The target is 8-oxo-dGTP diphosphatase from Cyanophyceae.

Target sequence: MHKIQGCVIILFNSDNKILLVLRDNKESIPFPNSWNLLGGFIEKGESPEECIRREIREEIEIELGNIKFFQKYTVYDREHYIFWKQINLDLTQVKLNEGQRLAYFSKDELEKYQLAFQCNKILNDFFSLVL

Starting binder sequence: QPDFDLTLEEALEYLEELVEETGDPLLAELYKLFRRGVRAGDAEKAFAIVKEFYHEHVDDATMERQSAVIIALRALRNRIEEERAQ

Predicted structure:
């Protein structure tokens, strides 16, 4: 069975707040108007690292530099490579090309939201194992 | 591999086999640190040491090395949670 392959990145600032994007409020997409990690689908011939660099360049026009790998996360027929980087972004200076807006979330704030896809589980693991 | 919920004994065996297969000196160091922690019986201390090892070496870029460290951390976290539930 062919698996759908994607990449996401956990970007967090020096206060350990996670950068998320509010997805567009459109009936035509999954999880409309929901907070999500930045990322996307891996294209043919593209490595997971190339994918996340391309997606971040497209979505917020930033070159990431050095990034770190956390784990590959598999649920059903989907497979996601999860990266992370500590970075302090001034959200008033960041250009957002997809989605409604960016925001930083603390761990406690994340518990109040049903995030898109598997983000709640991914972030709970990240906090417990890495941070 | 990253979703493995191994016991400490299973993780120890997995890491030993991985070191034998690869000959990787960083994985050998991970195995040594993990084994020492398991034998000492202090999962919280072992977790802190292996977490520090992860952050010291995460920039080496090999997914296999990073996945192995996460497997070790997960086994230790699970042991800590089991101990707290008792």
């Amino acid at each position: 069975m062919h698996k759908i392959q994607g990449c996401v990145i956990i970007l967090f600032n020096s206060d350990n707040k996670i950068l998320l994007v509010l997805r567009d409020n459109k009936e035509s997409i999954p999880f409309p108007n929901s907070w999500n990690l930045l990322g996307g689908f891996i294209e043919k011939g593209e490595s997971p690292e190339e994918c996340i660099r391309r997606e971040i360049r497209e979505e917020i026009e930033i070159e990431l530099g050095n990034i770190k790998f956390f784990q590959k996360y598999t649920v059903y027929d989907r497979e996601h490579y999860i990266f992370w980087k500590q970075i302090n972004l001034d959200l008033t200076q960041v250009k957002l090309n997809e989605g409604q807006r960016l925001a930083y979330f603390s761990k406690d704030e994340l518990e109040k939201y049903q995030l898109a896809f598997q983000c709640n589980k991914i972030l709970n693991d990240f906090f417990s194992l890495v941070l | 591999q990253p979703d493995f919920d191994l016991t400490l004994e299973e993780a120890l065996e997995y890491l030993e086999e991985l070191v034998e297969e690869t000959g990787d000196p960083l994985l050998a160091e991970l195995y040594k640190l993990f084994r020492r922690g398991v034998r000492a019986g202090d999962a919280e201390k072992a977790f802190a040491i292996v977490k520090e090892f992860y952050h010291e070496h995460v920039d080496d870029a090999t997914m296999e090395r990073q996945s192995a460290v996460i497997i070790a951390l997960r086994a230790l976290r699970n042991r800590i949670e089991e101990e707290r539930a008792q």

All structures and binding effects described here are predicted by computation, not measured in a laboratory.

## Variant 1: S67I

Problem: S67, in the binder's helix 4, only grazes target F69. How does the larger, hydrophobic side chain of S67I compare with the starting design?

Solution: It comes out far behind in the prediction. I67 packs against F69, but binder Y54 loses its hydrogen bond to the F69 backbone, and binder H55 and M63 lose contact with target W84 and P48, respectively. The branched side chain probably pushes its neighbors out of place.

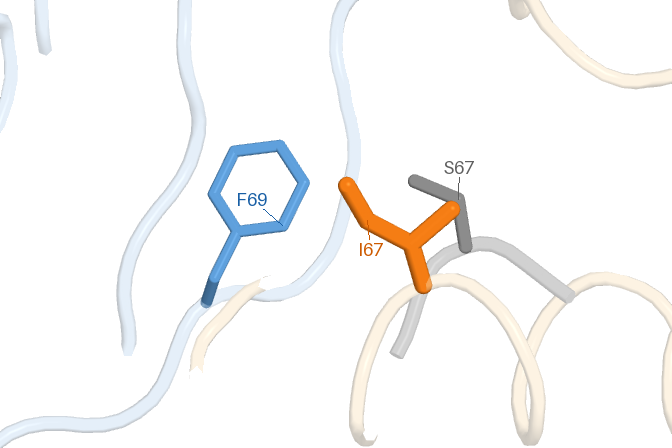
Close-up of S67I with target F69, showing the old side chain in gray, the new one in orange and the target in blue. These views use one predicted model apiece and draw its polar contacts as dashes; the text follows the consensus of the predictions, so the two can differ.

## Variant 2: E29Q

Problem: The starting design remains the running best. Binder E29, in helix 2, has no stable contact with the target. What happens when E29Q removes its charge?

Solution: The prediction is essentially level, and the mutation is not kept. Q29 makes no stable contact either, so this charge seems to matter little to the interface.

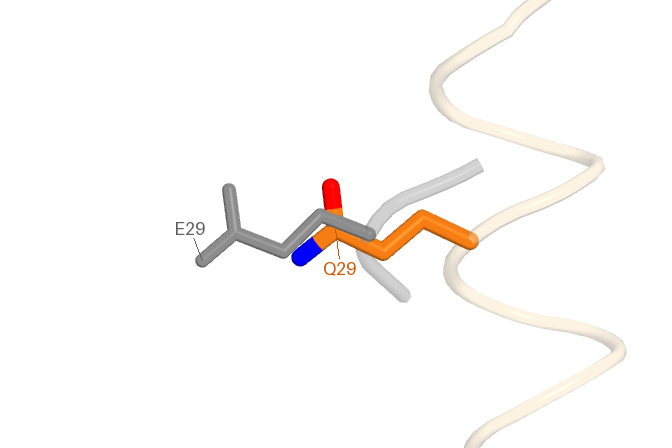
Close-up of E29Q, with no target residue near enough to draw.

## Variant 3: M63P

Problem: Binder M63, in helix 4, rests against target P48, F69, Y81 and F83. What is the effect of M63P?

Solution: This variant falls far behind, and the prediction cannot place it on the target with confidence. Proline lacks methionine's reach into this largely aromatic patch, and its ring may also distort the helix.

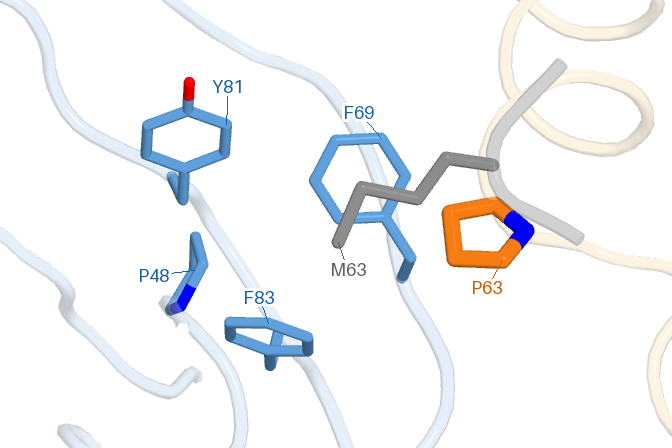
Close-up of M63P with target P48, F69, Y81 and F83.

## Variant 4: I70L

Problem: Binder I70, in helix 4, packs against target F70. I70L keeps the size and hydrophobicity but moves the branch point. How does it fare?

Solution: Leucine comes out behind in the prediction. It still packs against F70, so the contacts do not explain the difference. Isoleucine's shape may simply fit the ring better.

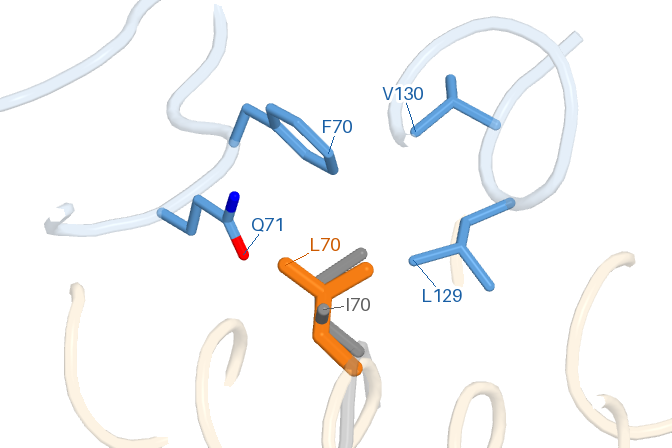
Close-up of I70L with target F70, Q71, L129 and V130.

## Variant 5: M63E

Problem: M63E puts a flexible, negatively charged side chain where the binder's methionine meets target P48, F69, Y81 and F83. What does the prediction make of it?

Solution: It trails the running best. E63 retains only F69, and binder Y54 and H55 both stop packing on target W84. Together with the proline variant, this suggests that the patch needs a long, nonpolar side chain.

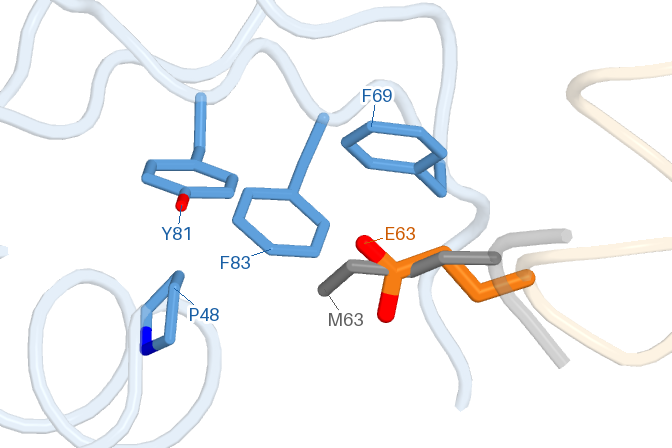
Close-up of M63E with target P48, F69, Y81 and F83.

## Variant 6: F4L

Problem: F4 lies in the binder's N-terminal loop and has no lasting target contact. Does F4L change anything?

Solution: It comes out ahead in the prediction and becomes the running best. L4 has no lasting contact either. Elsewhere, binder I70 gains packing on target Q71, while binder R74 moves near the like-charged target K121. The benefit is presumably indirect, and these mixed changes do not clearly account for it.

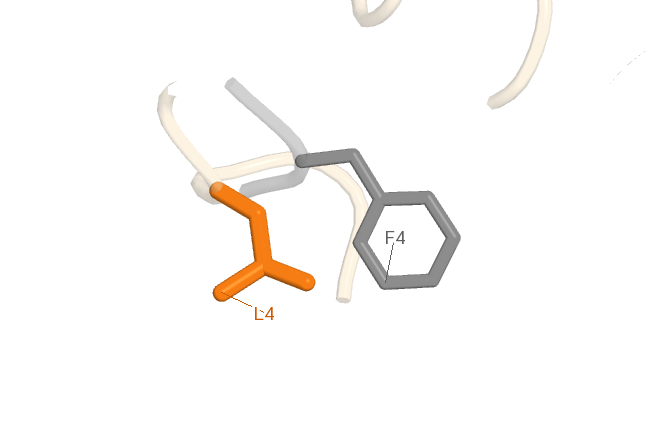
Close-up of F4L, with no target residue within drawing range.

## Variant 7: V58I

Problem: Binder V58, in helix 3, lies against target K68. V58I adds one carbon. How does it compare with the running best, which now carries F4L?

Solution: The prediction puts it behind. I58 keeps K68 and also reaches target W84, so an extra contact is not necessarily a gain. It may crowd a tryptophan that binder Y54 and H55 already pack against.

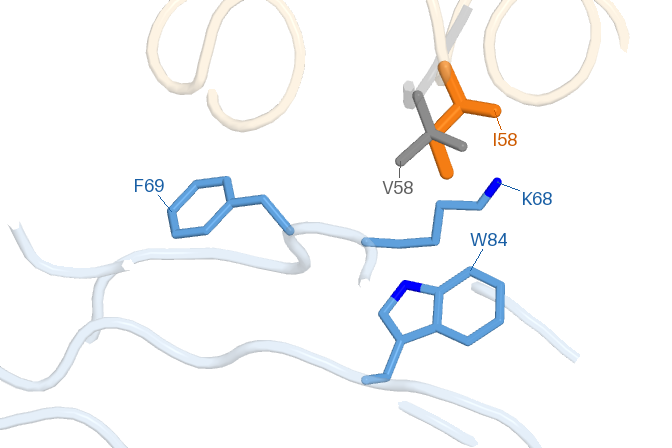
Close-up of V58I with target K68, F69 and W84.

## Variant 8: T62N

Problem: T62 sits in the binder loop just before helix 4, without any consistent target contact. What follows from T62N?

Solution: The variant lands far behind in the prediction, although N62 also stays clear of the target. Binder V58 trades its packing on target K68 for a backbone hydrogen bond, binder D59 loses its salt bridge to K68, and binder M63 leaves target F83. Threonine may cap the start of the helix and hold the loop in a shape that asparagine does not reproduce.

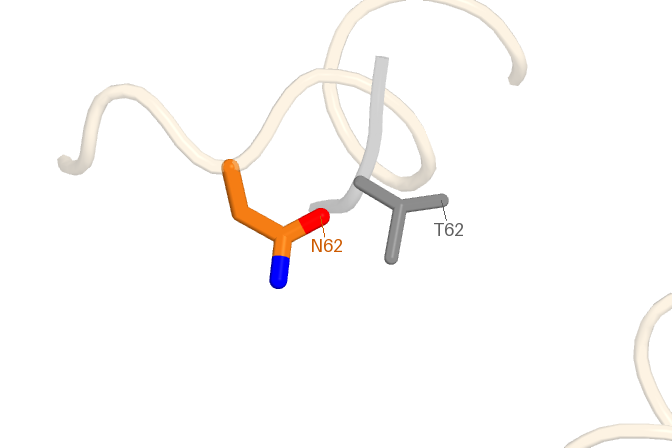
Close-up of T62N, with no target residue close enough to appear.

## Variant 9: Q66A

Problem: Binder Q66, in helix 4, packs against target F69 in the running best. Where does Q66A, which trims it to a methyl group, come out?

Solution: Ahead in the prediction, so Q66A joins F4L in the running best. A66 only brushes target F69 and F70. Binder M63 loses target F83, but binder R74 is no longer close to target K121. Alanine's preference for helices and the eased repulsion may both contribute.

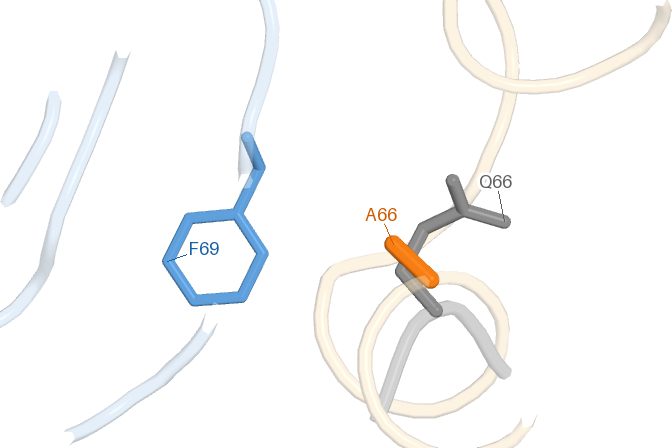
Close-up of Q66A with target F69.

## Variant 10: V58I

Problem: Binder V58 still packs on target K68. How does V58I fare with Q66A now in place?

Solution: Once more it comes out behind in the prediction, with I58 touching target K68 and W84. The same result in two backgrounds strengthens the inference that valine is the better size here.

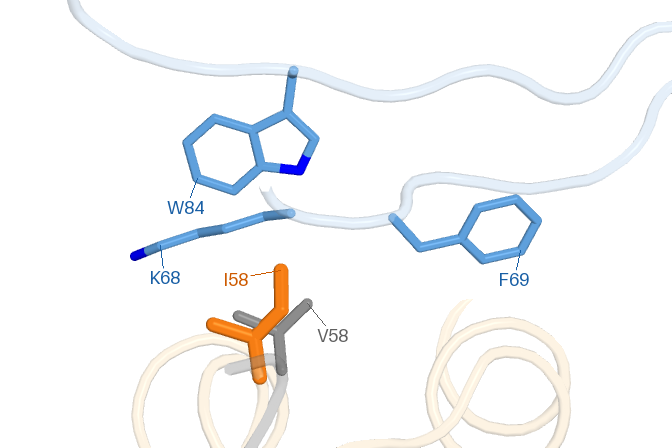
Close-up of V58I with target K68, F69 and W84.

## Variant 11: K51M

Problem: Binder K51, in helix 3, packs along target V130 and L131 and hydrogen-bonds to the L131 backbone. K51M keeps a long chain but removes the charged tip. What is the outcome?

Solution: It drops far behind, with no reliable predicted placement on the target. Methionine cannot donate lysine's hydrogen bond, which probably helps anchor the binder to the end of the target chain.

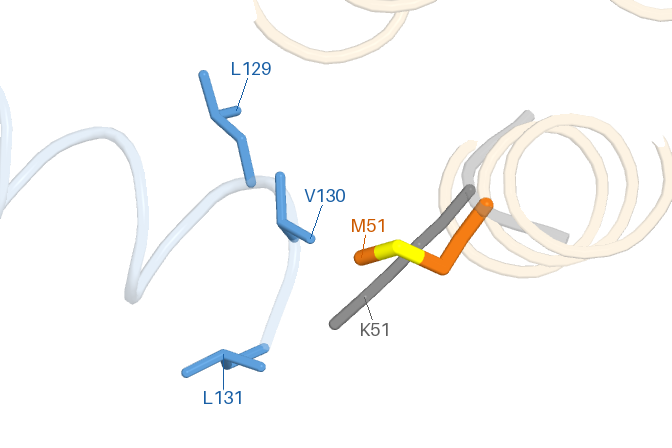
Close-up of K51M with target L129, V130 and L131.

## Variant 12: L73Q

Problem: Binder L73, in helix 4, makes only glancing contact with target L129. How does a polar side chain, introduced by L73Q, perform?

Solution: The prediction leaves it far behind. Q73 packs on target S128 and L129 and hydrogen-bonds to the S128 backbone, but the binder shifts. Its F47 moves from target L129 to S128, its K51 leaves target V130 and L131 for L129, and its Y54 also meets L129. Leucine probably supports the hydrophobic packing that keeps the helices aligned on the target.

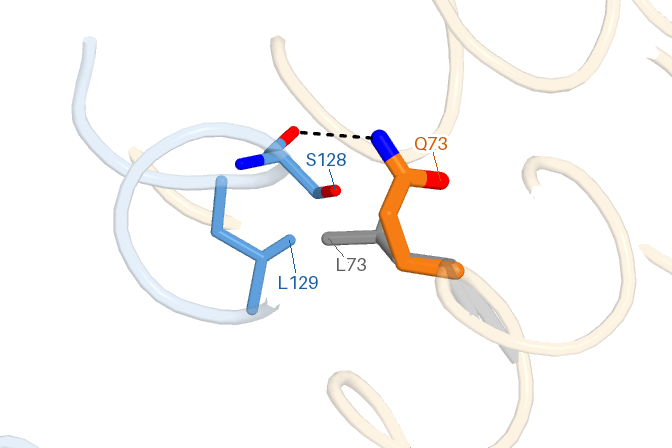
Close-up of L73Q with target S128 and L129, with the old binder overlaid on the new pose.

## Variant 13: R77F

Problem: Binder R77, in helix 4, forms a salt bridge with target D125, hydrogen-bonds to S128 and packs on L129. What does the aromatic ring of R77F do here?

Solution: This variant comes out behind by a wide margin in the prediction. F77 holds no steady target contact. Binder D59 also loses its hydrogen bond to target N66, and binder R74 approaches target K121 again. The site seems to need arginine's combination of reach, charge and hydrogen bonding.

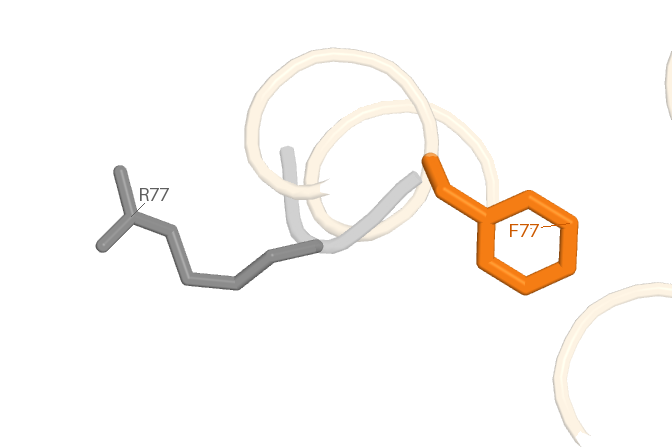
Close-up of R77F, with the old binder overlaid on the new pose and no target residue near enough to draw.

## Variant 14: F47N

Problem: Binder F47, in helix 3, packs against target L129. How does the smaller, polar residue of F47N compare?

Solution: It finishes far behind in the prediction. N47 makes no stable target contact. Binder L73 now packs on L129, and binder H55 gains a backbone hydrogen bond with target K68, but these apparently cannot replace the ring's broad hydrophobic surface.

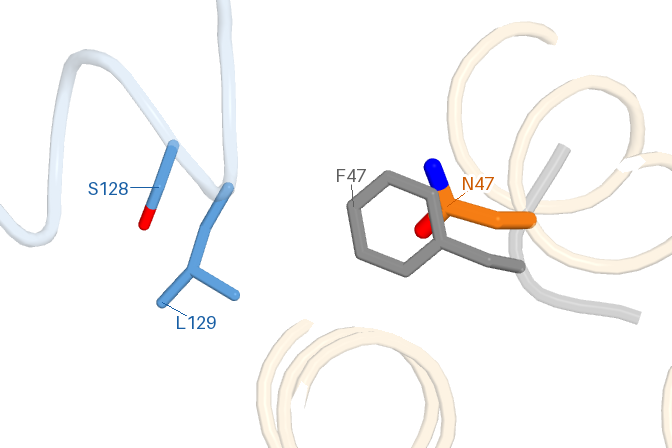
Close-up of F47N with target S128 and L129.

## Variant 15: R74A

Problem: Binder R74, in helix 4, hydrogen-bonds to target Q71, forms a salt bridge with D125 and packs on L129. What is the effect of R74A?

Solution: The variant pulls ahead in the prediction and becomes the running best. A74 keeps only L129, and binder K51 stops packing on target L131. However, the binder's N-terminus now engages: Q1 hydrogen-bonds to target Q71 and the K72 backbone, and L4 packs on Q71. Removing arginine probably makes room for this loop, while binder R77 still pairs with D125.

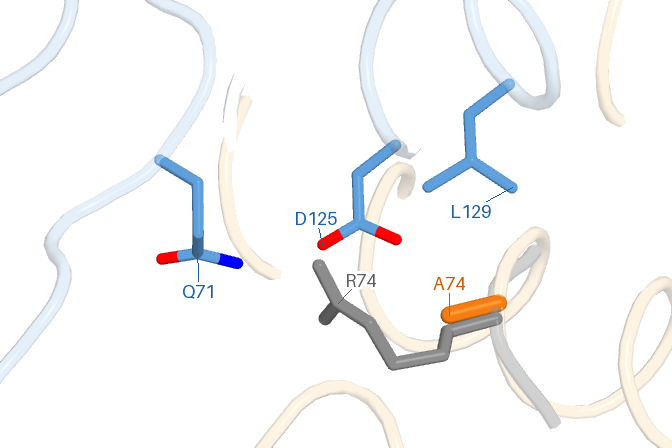
Close-up of R74A with target Q71, D125 and L129.

## Variant 16: L4Y

Problem: In the running best, binder L4 packs against target Q71 and D125. How does L4Y, with its ring and hydroxyl group, fare?

Solution: Tyrosine comes out behind in the prediction. It keeps both contacts and adds packing and a hydrogen bond with target Y73. Yet binder Q1 loses its hydrogen bonds to target Q71 and K72, and binder D5 loses a salt bridge to target K121. The bulky ring probably displaces the loop, which fits leucine's earlier advantage over phenylalanine.

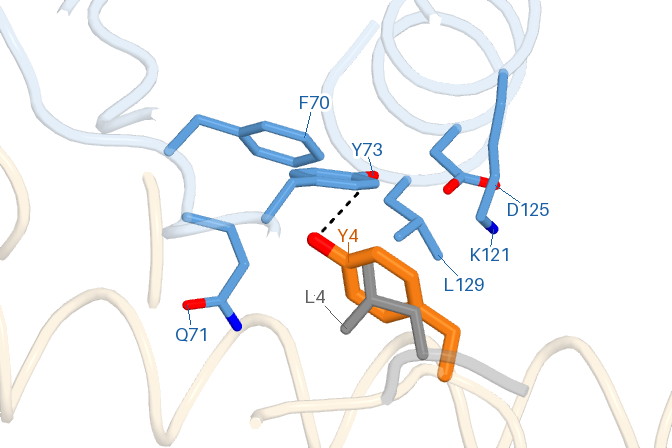
Close-up of L4Y with target F70, Q71, Y73, K121, D125 and L129.

## What the predictions favor

The overall best is variant 15, which carries F4L, Q66A and R74A. It comes out far ahead of the start in the prediction, with a confidently modelled interface.

Final binder sequence: QPDLDLTLEEALEYLEELVEETGDPLLAELYKLFRRGVRAGDAEKAFAIVKEFYHEHVDDATMERASAVIIALAALRNRIEEERAQ

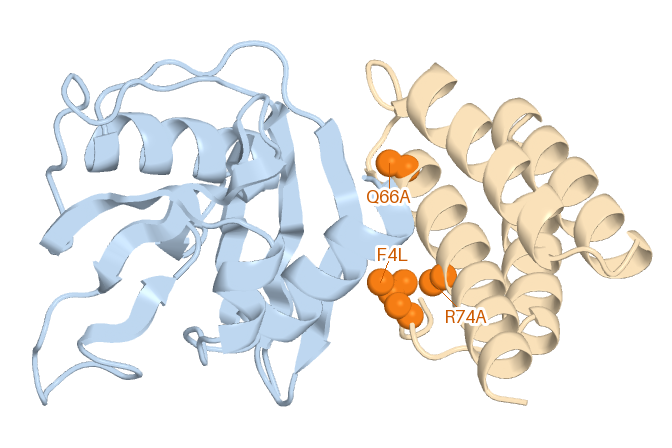
The final complex, with the target in pale blue, the binder in pale orange and the mutated side chains as orange spheres.

The predictions favor hydrophobic side chains shaped to each site: binder F47 on target L129, M63 on target P48, F69 and Y81, I70 on target F70, and a compact V58 on target K68. Binder Y54 and H55 cover target W84 and V130, though neither was itself mutated.

Polar anchors complete the interface. Binder K51 bonds to the target L131 backbone, R77 to target D125 and S128, and D59, also untested, to target N66 and K68. Alanine is favored at binder positions 66 and 74 and leucine at position 4, a combination that brings the N-terminal loop against target Q71, K72, K121 and D125.

The changes to avoid in the binder are extra bulk at 4, 58 or 67, proline or negative charge at 63, polar replacements at 47 or 73, and loss of the charged tips at 51 or 77. T62 is worth keeping even without a direct contact. Throughout, the predictions favor side chains that preserve their neighbors' interactions over those that add a contact at their neighbors' expense.